# A nanobody against a Kribbella Hsp90 activator homologue

The target is an Activator of Hsp90 ATPase homologue 1/2-like C-terminal domain-containing protein from Kribbella: MQKMTVVVPLRPERATTVFTQALQLEGAVGTRLYDAAGAWRGTVSDWDPARSLSFTWHPDRDPQRADHVTVAFEPVADGTYLHLTTTGDGTYWQELLAELSSRG

The starting binder is a nanobody (VHH): QVQLQESGGGLVQAGGSLRLSCAASGRTFNIVVMAWFRQTPGKEREFVAAIALYDGETLYADSVKGRLTISRGNAKNTVSLQMNVLKPDDTAVYYCAASLIWGSDKVDYWGQGTQVTVSS

Folding the sequences together gives this model.
Amino acid sequence: MQKMTVVVPLRPERATTVFTQALQLEGAVGTRLYDAAGAWRGTVSDWDPARSLSFTWHPDRDPQRADHVTVAFEPVADGTYLHLTTTGDGTYWQELLAELSSRG
Amino acid sequence: QVQLQESGGGLVQAGGSLRLSCAASGRTFNIVVMAWFRQTPGKEREFVAAIALYDGETLYADSVKGRLTISRGNAKNTVSLQMNVLKPDDTAVYYCAASLIWGSDKVDYWGQGTQVTVSS
Repeated sequence: MQKMTVVVPLRPERATTVFTQALQLEGAVGTRLYDAAGAWRGTVSDWDPARSLSFTWHPDRDPQRADHVTVAFEPVADGTYLHLTTTGDGTYWQELLAELSSRG
Repeated sequence: QVQLQESGGGLVQAGGSLRLSCAASGRTFNIVVMAWFRQTPGKEREFVAAIALYDGETLYADSVKGRLTISRGNAKNTVSLQMNVLKPDDTAVYYCAASLIWGSDKVDYWGQGTQVTVSS
């Protein structure tokens, strides 16, 4: 289990949208995530709008051996903390979150 | 652009105490971690302690556990390092560091450093 946190200067609704757009993801439970080549990468398992999102994550792997990823969106006065946990390797998520945080 | 300014360094006798402080200024909105590193001549910087600004979670190097304590200061984006029972081996330049992400080894900003000298 790896945990990581960044902050973005956006309200929770917008922070959620920015995160889901980075994954080309709609928030409905059961929605599949695909890469640009159309390969299945994961599936939304839980969605509480503007509060949390959970999904399976198995790029280039057997879907039955997926990582489980959860993002919690915690509002603060000037933005939203994104708290991400993954059961797998966190490198992809560290890079993604750092990119989102570095946006001006 | 973020600037980190350390203060509180100096000369202290072995067994004594010092408190270092670091303040971040500039575009600090996205900083979520502040940390301390130290460096002795001829060696690479070594991690000392880190704290998550949002909830105060801490991480310490094994070599300093029980003697050094990192904490958030009263002012926003300020941290301190309380250094107790100092040993000559603690002599080093202490650097403040800041990061945009908790959960990674990445350091995004470094301070200029403050000298701590522990005499026997």

The site spans target strand residues Lys3 to Val8, Gly79, Tyr81 and His83, loop residues Pro9 and Asp78, and a helical stretch from Gln94 to Ser102. Numbering runs sequentially along each chain, without an antibody scheme. All structures and outcomes here come from computation, and none from an assay. Each step edits the nanobody and is compared with the current lead, initially the starting design.

## The CDR1 rim

What does Arg27Leu do in CDR1? Predicted binding is essentially unchanged, so the edit is not kept. Arg27 only grazes the target's terminal Gly104, and leucine makes no lasting contact. A position this peripheral appears to have little use for either charge or hydrophobicity.

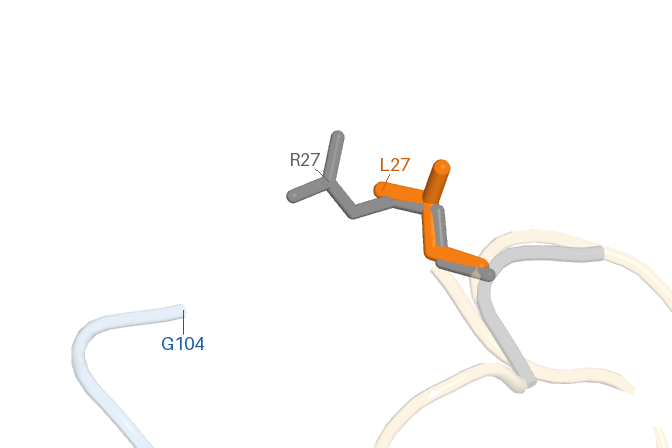
Arg27Leu near target Gly104, with the old side chain in gray, the new one in orange and target residues in blue. These views use one predicted model apiece and draw its polar contacts as dashes; a bond that most other predictions lack is treated as absent in the text.

How does Asn30His fare in the same loop? It is expected to bind about equally well, and Asn30 stays. Histidine preserves the hydrogen bond to the backbone of target Ser101, bonds further with that serine and rests against target Pro9 and Gly104. The added contacts bring no evident benefit.

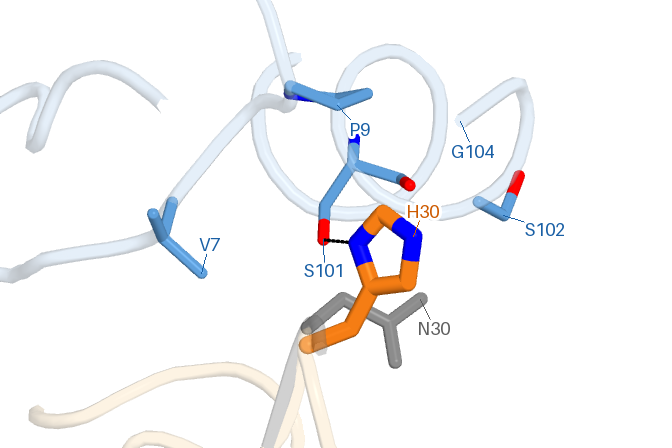
Asn30His with target Val7, Pro9, Ser101, Ser102 and Gly104.

## The strand face and neighboring helix

What follows from Tyr54Lys in CDR2? The edit is predicted to impair binding and is dropped. Tyrosine lies against target Thr5, Tyr81 and His83 and hydrogen-bonds to Thr5. Lysine keeps Tyr81 but leaves the others, reaching target Val76 and forming a salt bridge with target Glu74. An exposed ion pair seems a poor trade for a ring covering this patch.

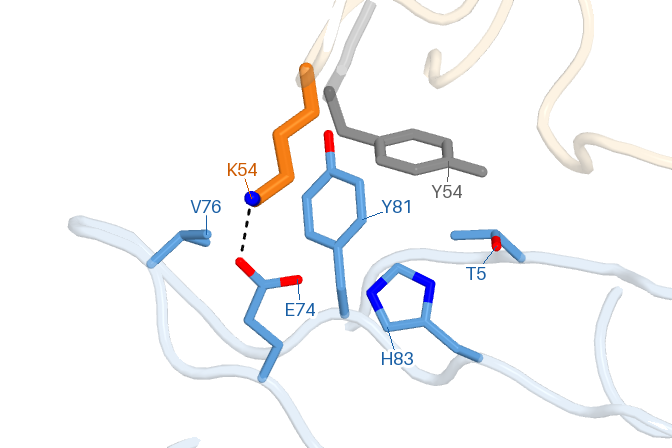
Tyr54Lys with target Thr5, Glu74, Val76, Tyr81 and His83.

What about Ser104Tyr in CDR3? This variant is expected to be a weaker binder, so serine remains. Both side chains sit against target Gln94, and the contacts do not explain the difference. The bulky ring may be awkward for the loop to accommodate.

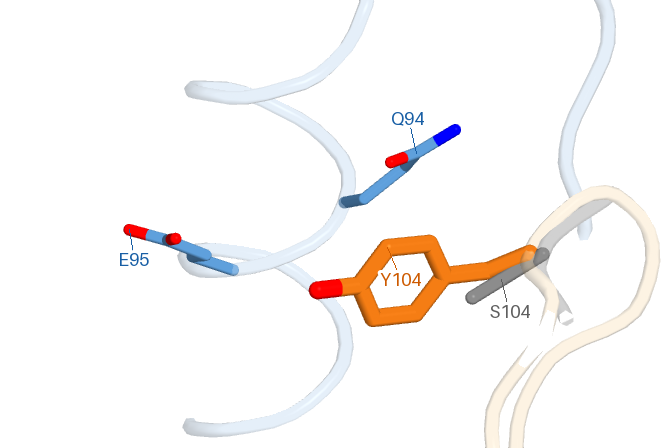
Ser104Tyr beside target Gln94 and Glu95.

How does the complex respond to Val32Gly in CDR1? The edit is predicted to destabilize it severely and is discarded. Valine nestles against target Val6 and Val7, whereas the glycine variant has no reliable modelled pose. Removing the side chain probably leaves a gap in the hydrophobic packing and may also loosen the loop.

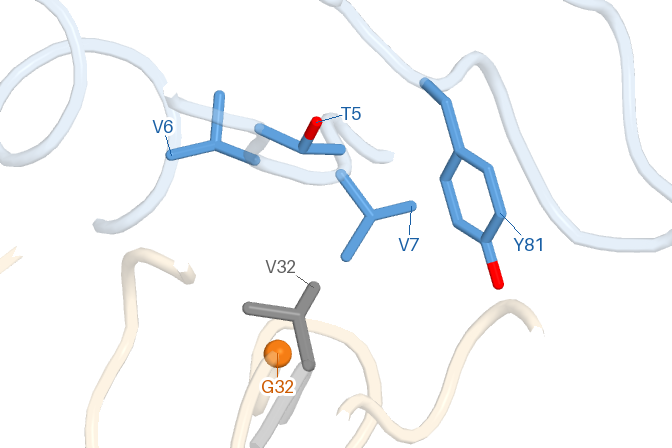
Val32Gly with target Thr5, Val6, Val7 and Tyr81.

What is the effect of Tyr54Phe in CDR2? It is predicted to improve binding, and this design becomes the current lead. Phenylalanine still covers target Thr5, Tyr81 and His83, but lacks the hydroxyl that can bond to Thr5. The ring seems to be what matters, and the hydrogen bond may not repay the cost of taking that hydroxyl out of water.

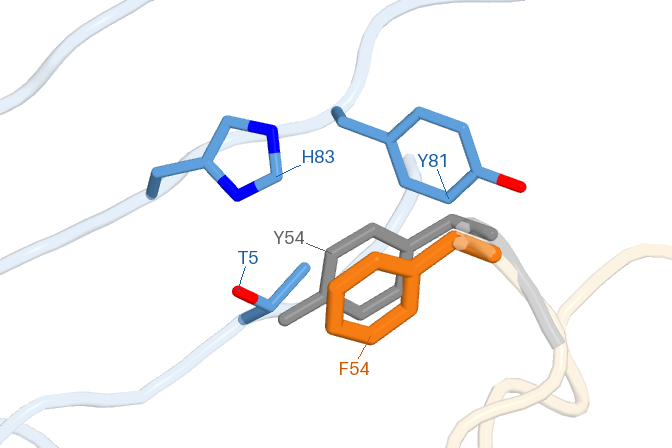
Tyr54Phe against target Thr5, Tyr81 and His83.

What happens when Asn30Arg and Val33Ala in CDR1 accompany Ile101Met in CDR3? Together they are predicted to stabilize the complex, and all three enter the current lead. Arg30 keeps the bond to the backbone of target Ser101, adds one to that of target Arg103, and leans on target Val7 and Pro9. Position 33 has no steady contact before or after. Long, flexible Met101 retains isoleucine's contacts with target Met4, Val6 and Gln94 while reaching Leu97 and Ala98 on the helix.

Elsewhere, binder Glu57 gains a salt bridge with target Lys3, while binder Leu100 and Ser104 ease away from target Ser102 and Gln94, respectively. Fuller packing between strand and helix is a plausible source of the gain, but no single edit can take the credit.

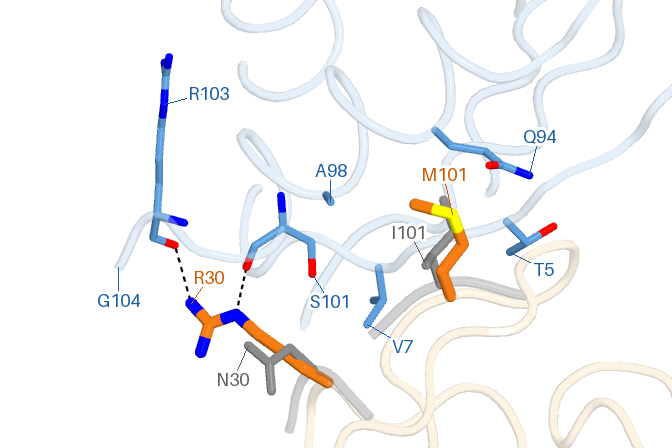
Ile101Met and Asn30Arg with target Thr5, Val7, Gln94, Ala98, Ser101, Arg103 and Gly104.

## CDR2, CDR3 and the edge strand

What comes of Glu57Asp in CDR2? The predicted stability of the complex holds level, and Glu57 stays. Aspartate has the same charge but a shorter reach, and the salt bridge with target Lys3 disappears. That pairing apparently contributes little.

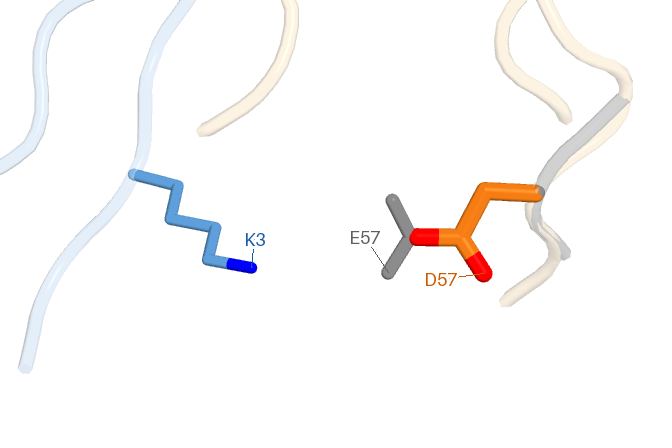
Glu57Asp near target Lys3.

And Met101Tyr in CDR3? It is expected to be a much weaker binder and is set aside. Tyrosine keeps target Val6 and Ala98 but loses methionine's contacts with Met4, Gln94 and Leu97. Binder Arg30 picks up target Ser102, and the Glu57 salt bridge breaks. A broad, rigid ring probably cannot follow the space between strand and helix as an aliphatic chain can.

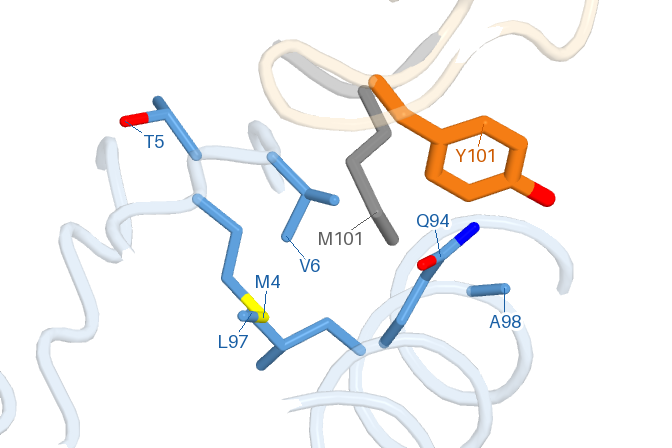
Met101Tyr among target Met4, Thr5, Val6, Gln94, Leu97 and Ala98.

Next door in CDR3, what does Leu100His do? It is predicted to improve binding and is carried into the current lead. Leucine brushes target Thr5, Val6 and Ser101, and histidine brushes only Thr5 and Val6. Meanwhile, binder Arg30 trades packing against target Val7 for Ser102. These small shifts do not explain the gain, which could come indirectly from the shape of the loop.

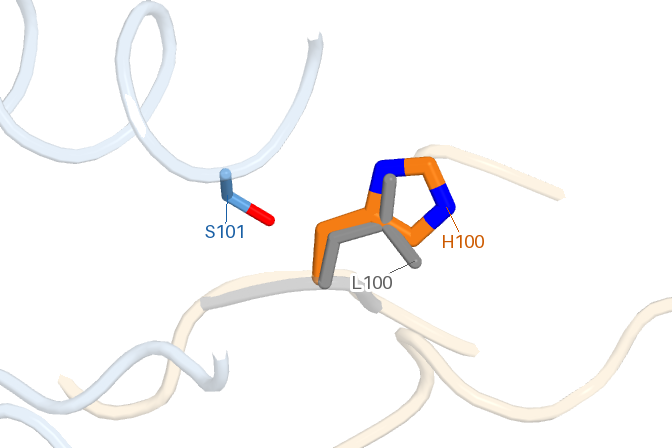
Leu100His near target Ser101.

How does Glu57His compare in CDR2? Predicted binding is much the same, so the edit is not adopted. Histidine gives up the salt bridge with target Lys3 and finds no steady partner. As with aspartate, this suggests the bridge is dispensable.

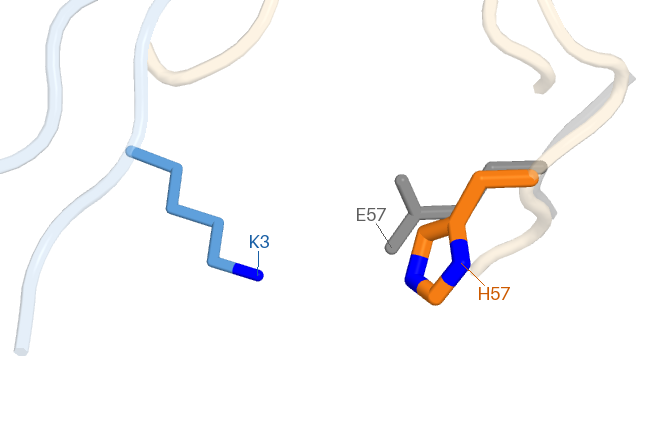
Glu57His near target Lys3.

What results from Phe29Trp in CDR1 with Met101Ile and Gly103Asn in CDR3? The combination is predicted to destabilize the complex greatly, and none of it is kept. Trp29 holds target Val7, Val8 and Pro9 but loses Asp78. Ile101 keeps target Met4, Val6 and Gln94 but falls short of Leu97 and Ala98. Asn103 retains the backbone hydrogen bond to target Gln94 and adds packing on target Lys3 and a bond to its backbone. Binder Arg30 also leaves target Ser102. Lost packing or loop strain could be responsible, but this step cannot separate the edits.

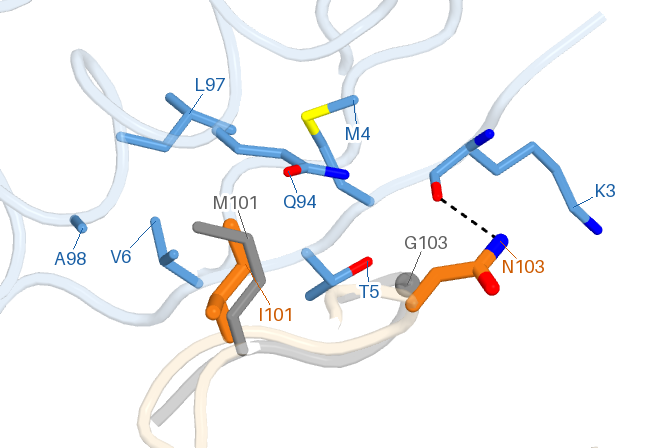
Met101Ile and Gly103Asn with target Lys3, Met4, Val6, Gln94, Leu97 and Ala98.

## CDR1 against the target's valines

What does Val32Tyr bring? It is predicted to impair binding severely, and valine stays. In the current lead, Val32 fits against target Val6, Val7 and Tyr81, but with tyrosine no dependable pose emerges. Taken with the glycine result, this suggests a snug space that needs filling yet has no room for a large ring.

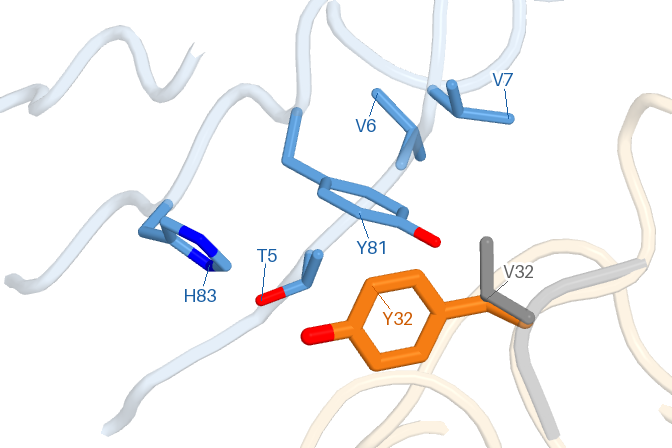
Val32Tyr, laid onto the earlier design's pose, with target Thr5, Val6, Val7, Tyr81 and His83.

Where does Phe29Val lead? The variant is expected to be a weaker binder and is not retained. Phenylalanine spreads over target Val7, Val8, Pro9 and Asp78, while valine only skims Val7 and Asp78. Hydrophobicity alone seems insufficient without the size to cover this patch.

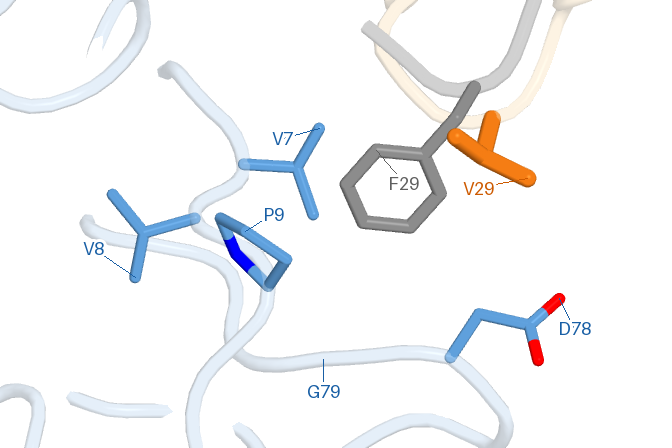
Phe29Val with target Val7, Val8, Pro9, Asp78 and Gly79.

How do Phe29Asp, Glu57Val and Trp102Asn act together, with one edit in each CDR? They are predicted to impair binding, leaving the current lead in place. Asp29 keeps just a glancing contact with target Val7, and Val57 loses the bridge to target Lys3. Asn102 preserves tryptophan's backbone-to-backbone hydrogen bond with target Thr5, which requires no particular side chain. Binder Arg30 leaves target Ser102 for Pro9 and the backbone of Arg103. Losing the Phe29 ring is a likely contributor, given the previous step, though it is not isolated here.

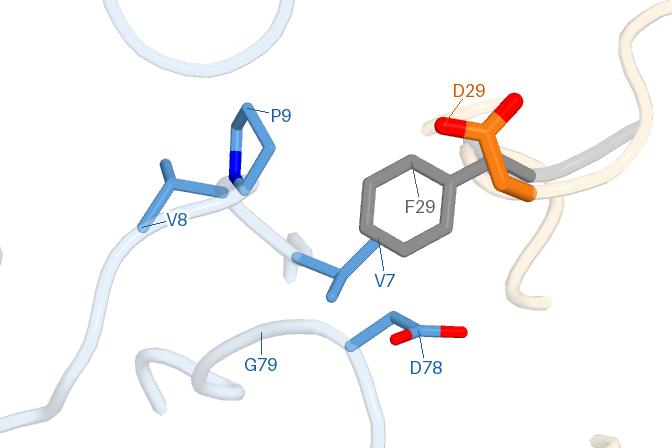
Phe29Asp with target Val7, Val8, Pro9, Asp78 and Gly79.

## The Tyr81 patch and the CDR3 turn

What difference does Phe54Trp make in CDR2? The complex is predicted to be about equally stable, and phenylalanine remains. Tryptophan covers the same target residues, Thr5, Tyr81 and His83, while binder Glu57 loses its salt bridge. The patch appears to accept a larger ring without rewarding it.

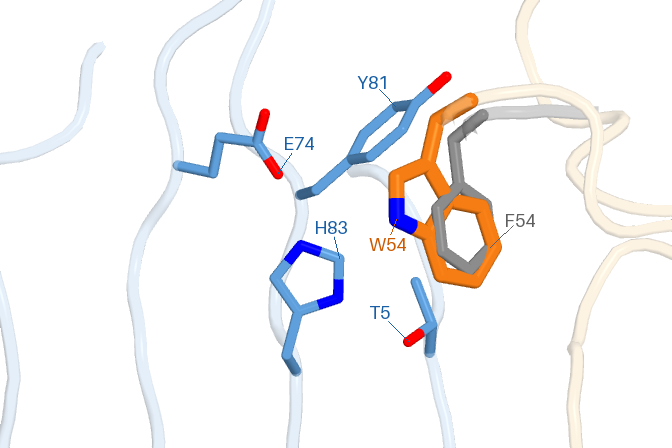
Phe54Trp with target Thr5, Glu74, Tyr81 and His83.

What is the outcome of Gly103Pro in CDR3? It is predicted to destabilize the complex and is dropped. Glycine's backbone hydrogen-bonds to target Gln94, whereas proline loses that bond and only grazes target Lys3 and Met4. Proline has no backbone NH to donate and restricts the chain's shape, and either could account for the loss.

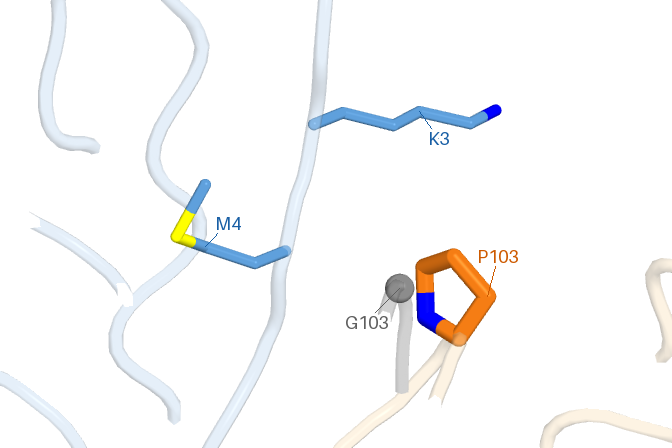
Gly103Pro near target Lys3 and Met4.

What if Phe54Thr in CDR2 is combined with Trp102Lys and Gly103Ser in CDR3? The result is expected to be a far weaker binder, and the edits are discarded. In the current lead, Phe54 covers the target's Tyr81 patch, while the backbones of Trp102 and Gly103 bond to target Thr5 and Gln94. The variant cannot be placed with confidence, so its contacts are unknown. Removing the ring while disturbing the turn may undermine both regions, but each edit's share is unresolved.

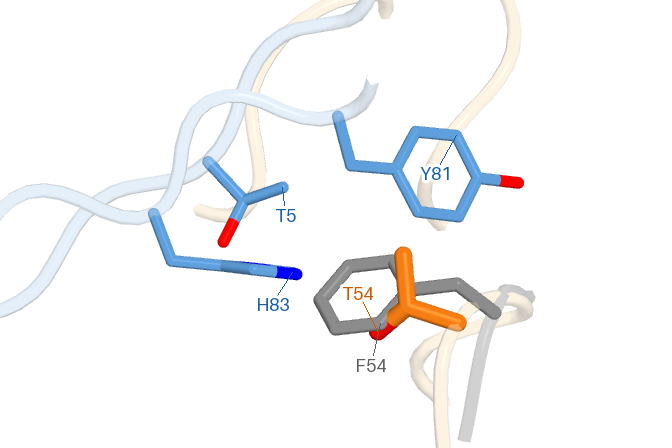
Phe54Thr with target Thr5, Tyr81 and His83.

How does Ser104Thr play out in CDR3? Predicted binding hardly moves, and serine is retained. Both residues make only light contact with target Gln94. An extra methyl group seems easy to accommodate here, unlike the earlier tyrosine ring.

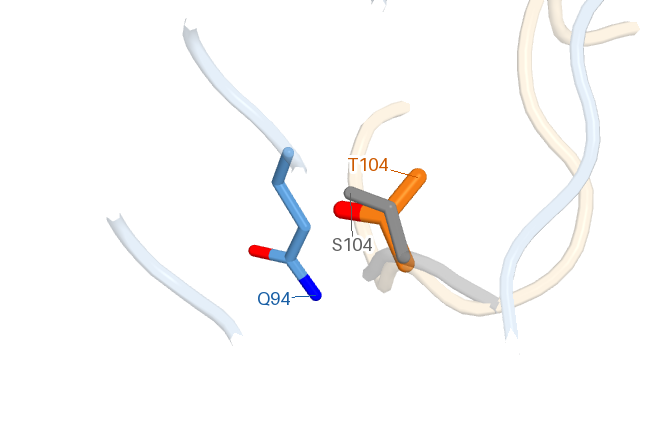
Ser104Thr beside target Gln94.

## The whole interface

The best design overall carries Asn30Arg, Val33Ala, Tyr54Phe, Leu100His and Ile101Met. It is expected to be a much stronger binder than the starting nanobody, and its interface is modelled with confidence.

Its sequence is: QVQLQESGGGLVQAGGSLRLSCAASGRTFRIVAMAWFRQTPGKEREFVAAIALFDGETLYADSVKGRLTISRGNAKNTVSLQMNVLKPDDTAVYYCAASHMWGSDKVDYWGQGTQVTVSS

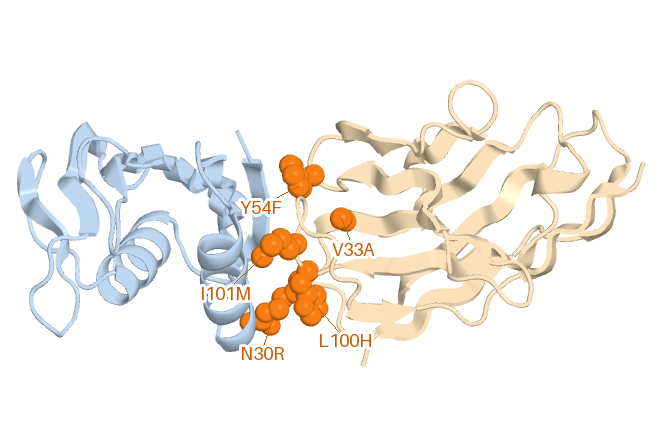
The final complex, with the target in pale blue, the binder in pale orange and side chains that differ from the start as orange spheres.

## What this target wants

The predictions favor well-fitted hydrophobic side chains at binder positions 29, 32, 54 and 101. Phenylalanine suits position 29, over target Val7 to Pro9, and compact valine suits position 32, against target Val6, Val7 and Tyr81. Position 54 calls for a ring over target Thr5, Tyr81 and His83, with phenylalanine ahead of tyrosine and tryptophan comparable to phenylalanine. At 101, a flexible methionine spans the target's strand and helix, although its advantage over isoleucine is never tested alone.

The favored design also keeps hydrogen bonds from binder Arg30 to the backbone of target Ser101, and from the backbones of binder Trp102 and Gly103 to target Thr5 and Gln94. Histidine is preferred to leucine at binder position 100, for reasons the contacts leave open. Binder positions 27 and 57 tolerate the edits tried, and neither salt bridge seen offers a clear advantage.

In the binder, the predictions argue against small residues at 29, glycine or tyrosine at 32, lysine at 54, tyrosine at 101 or 104, and proline at 103.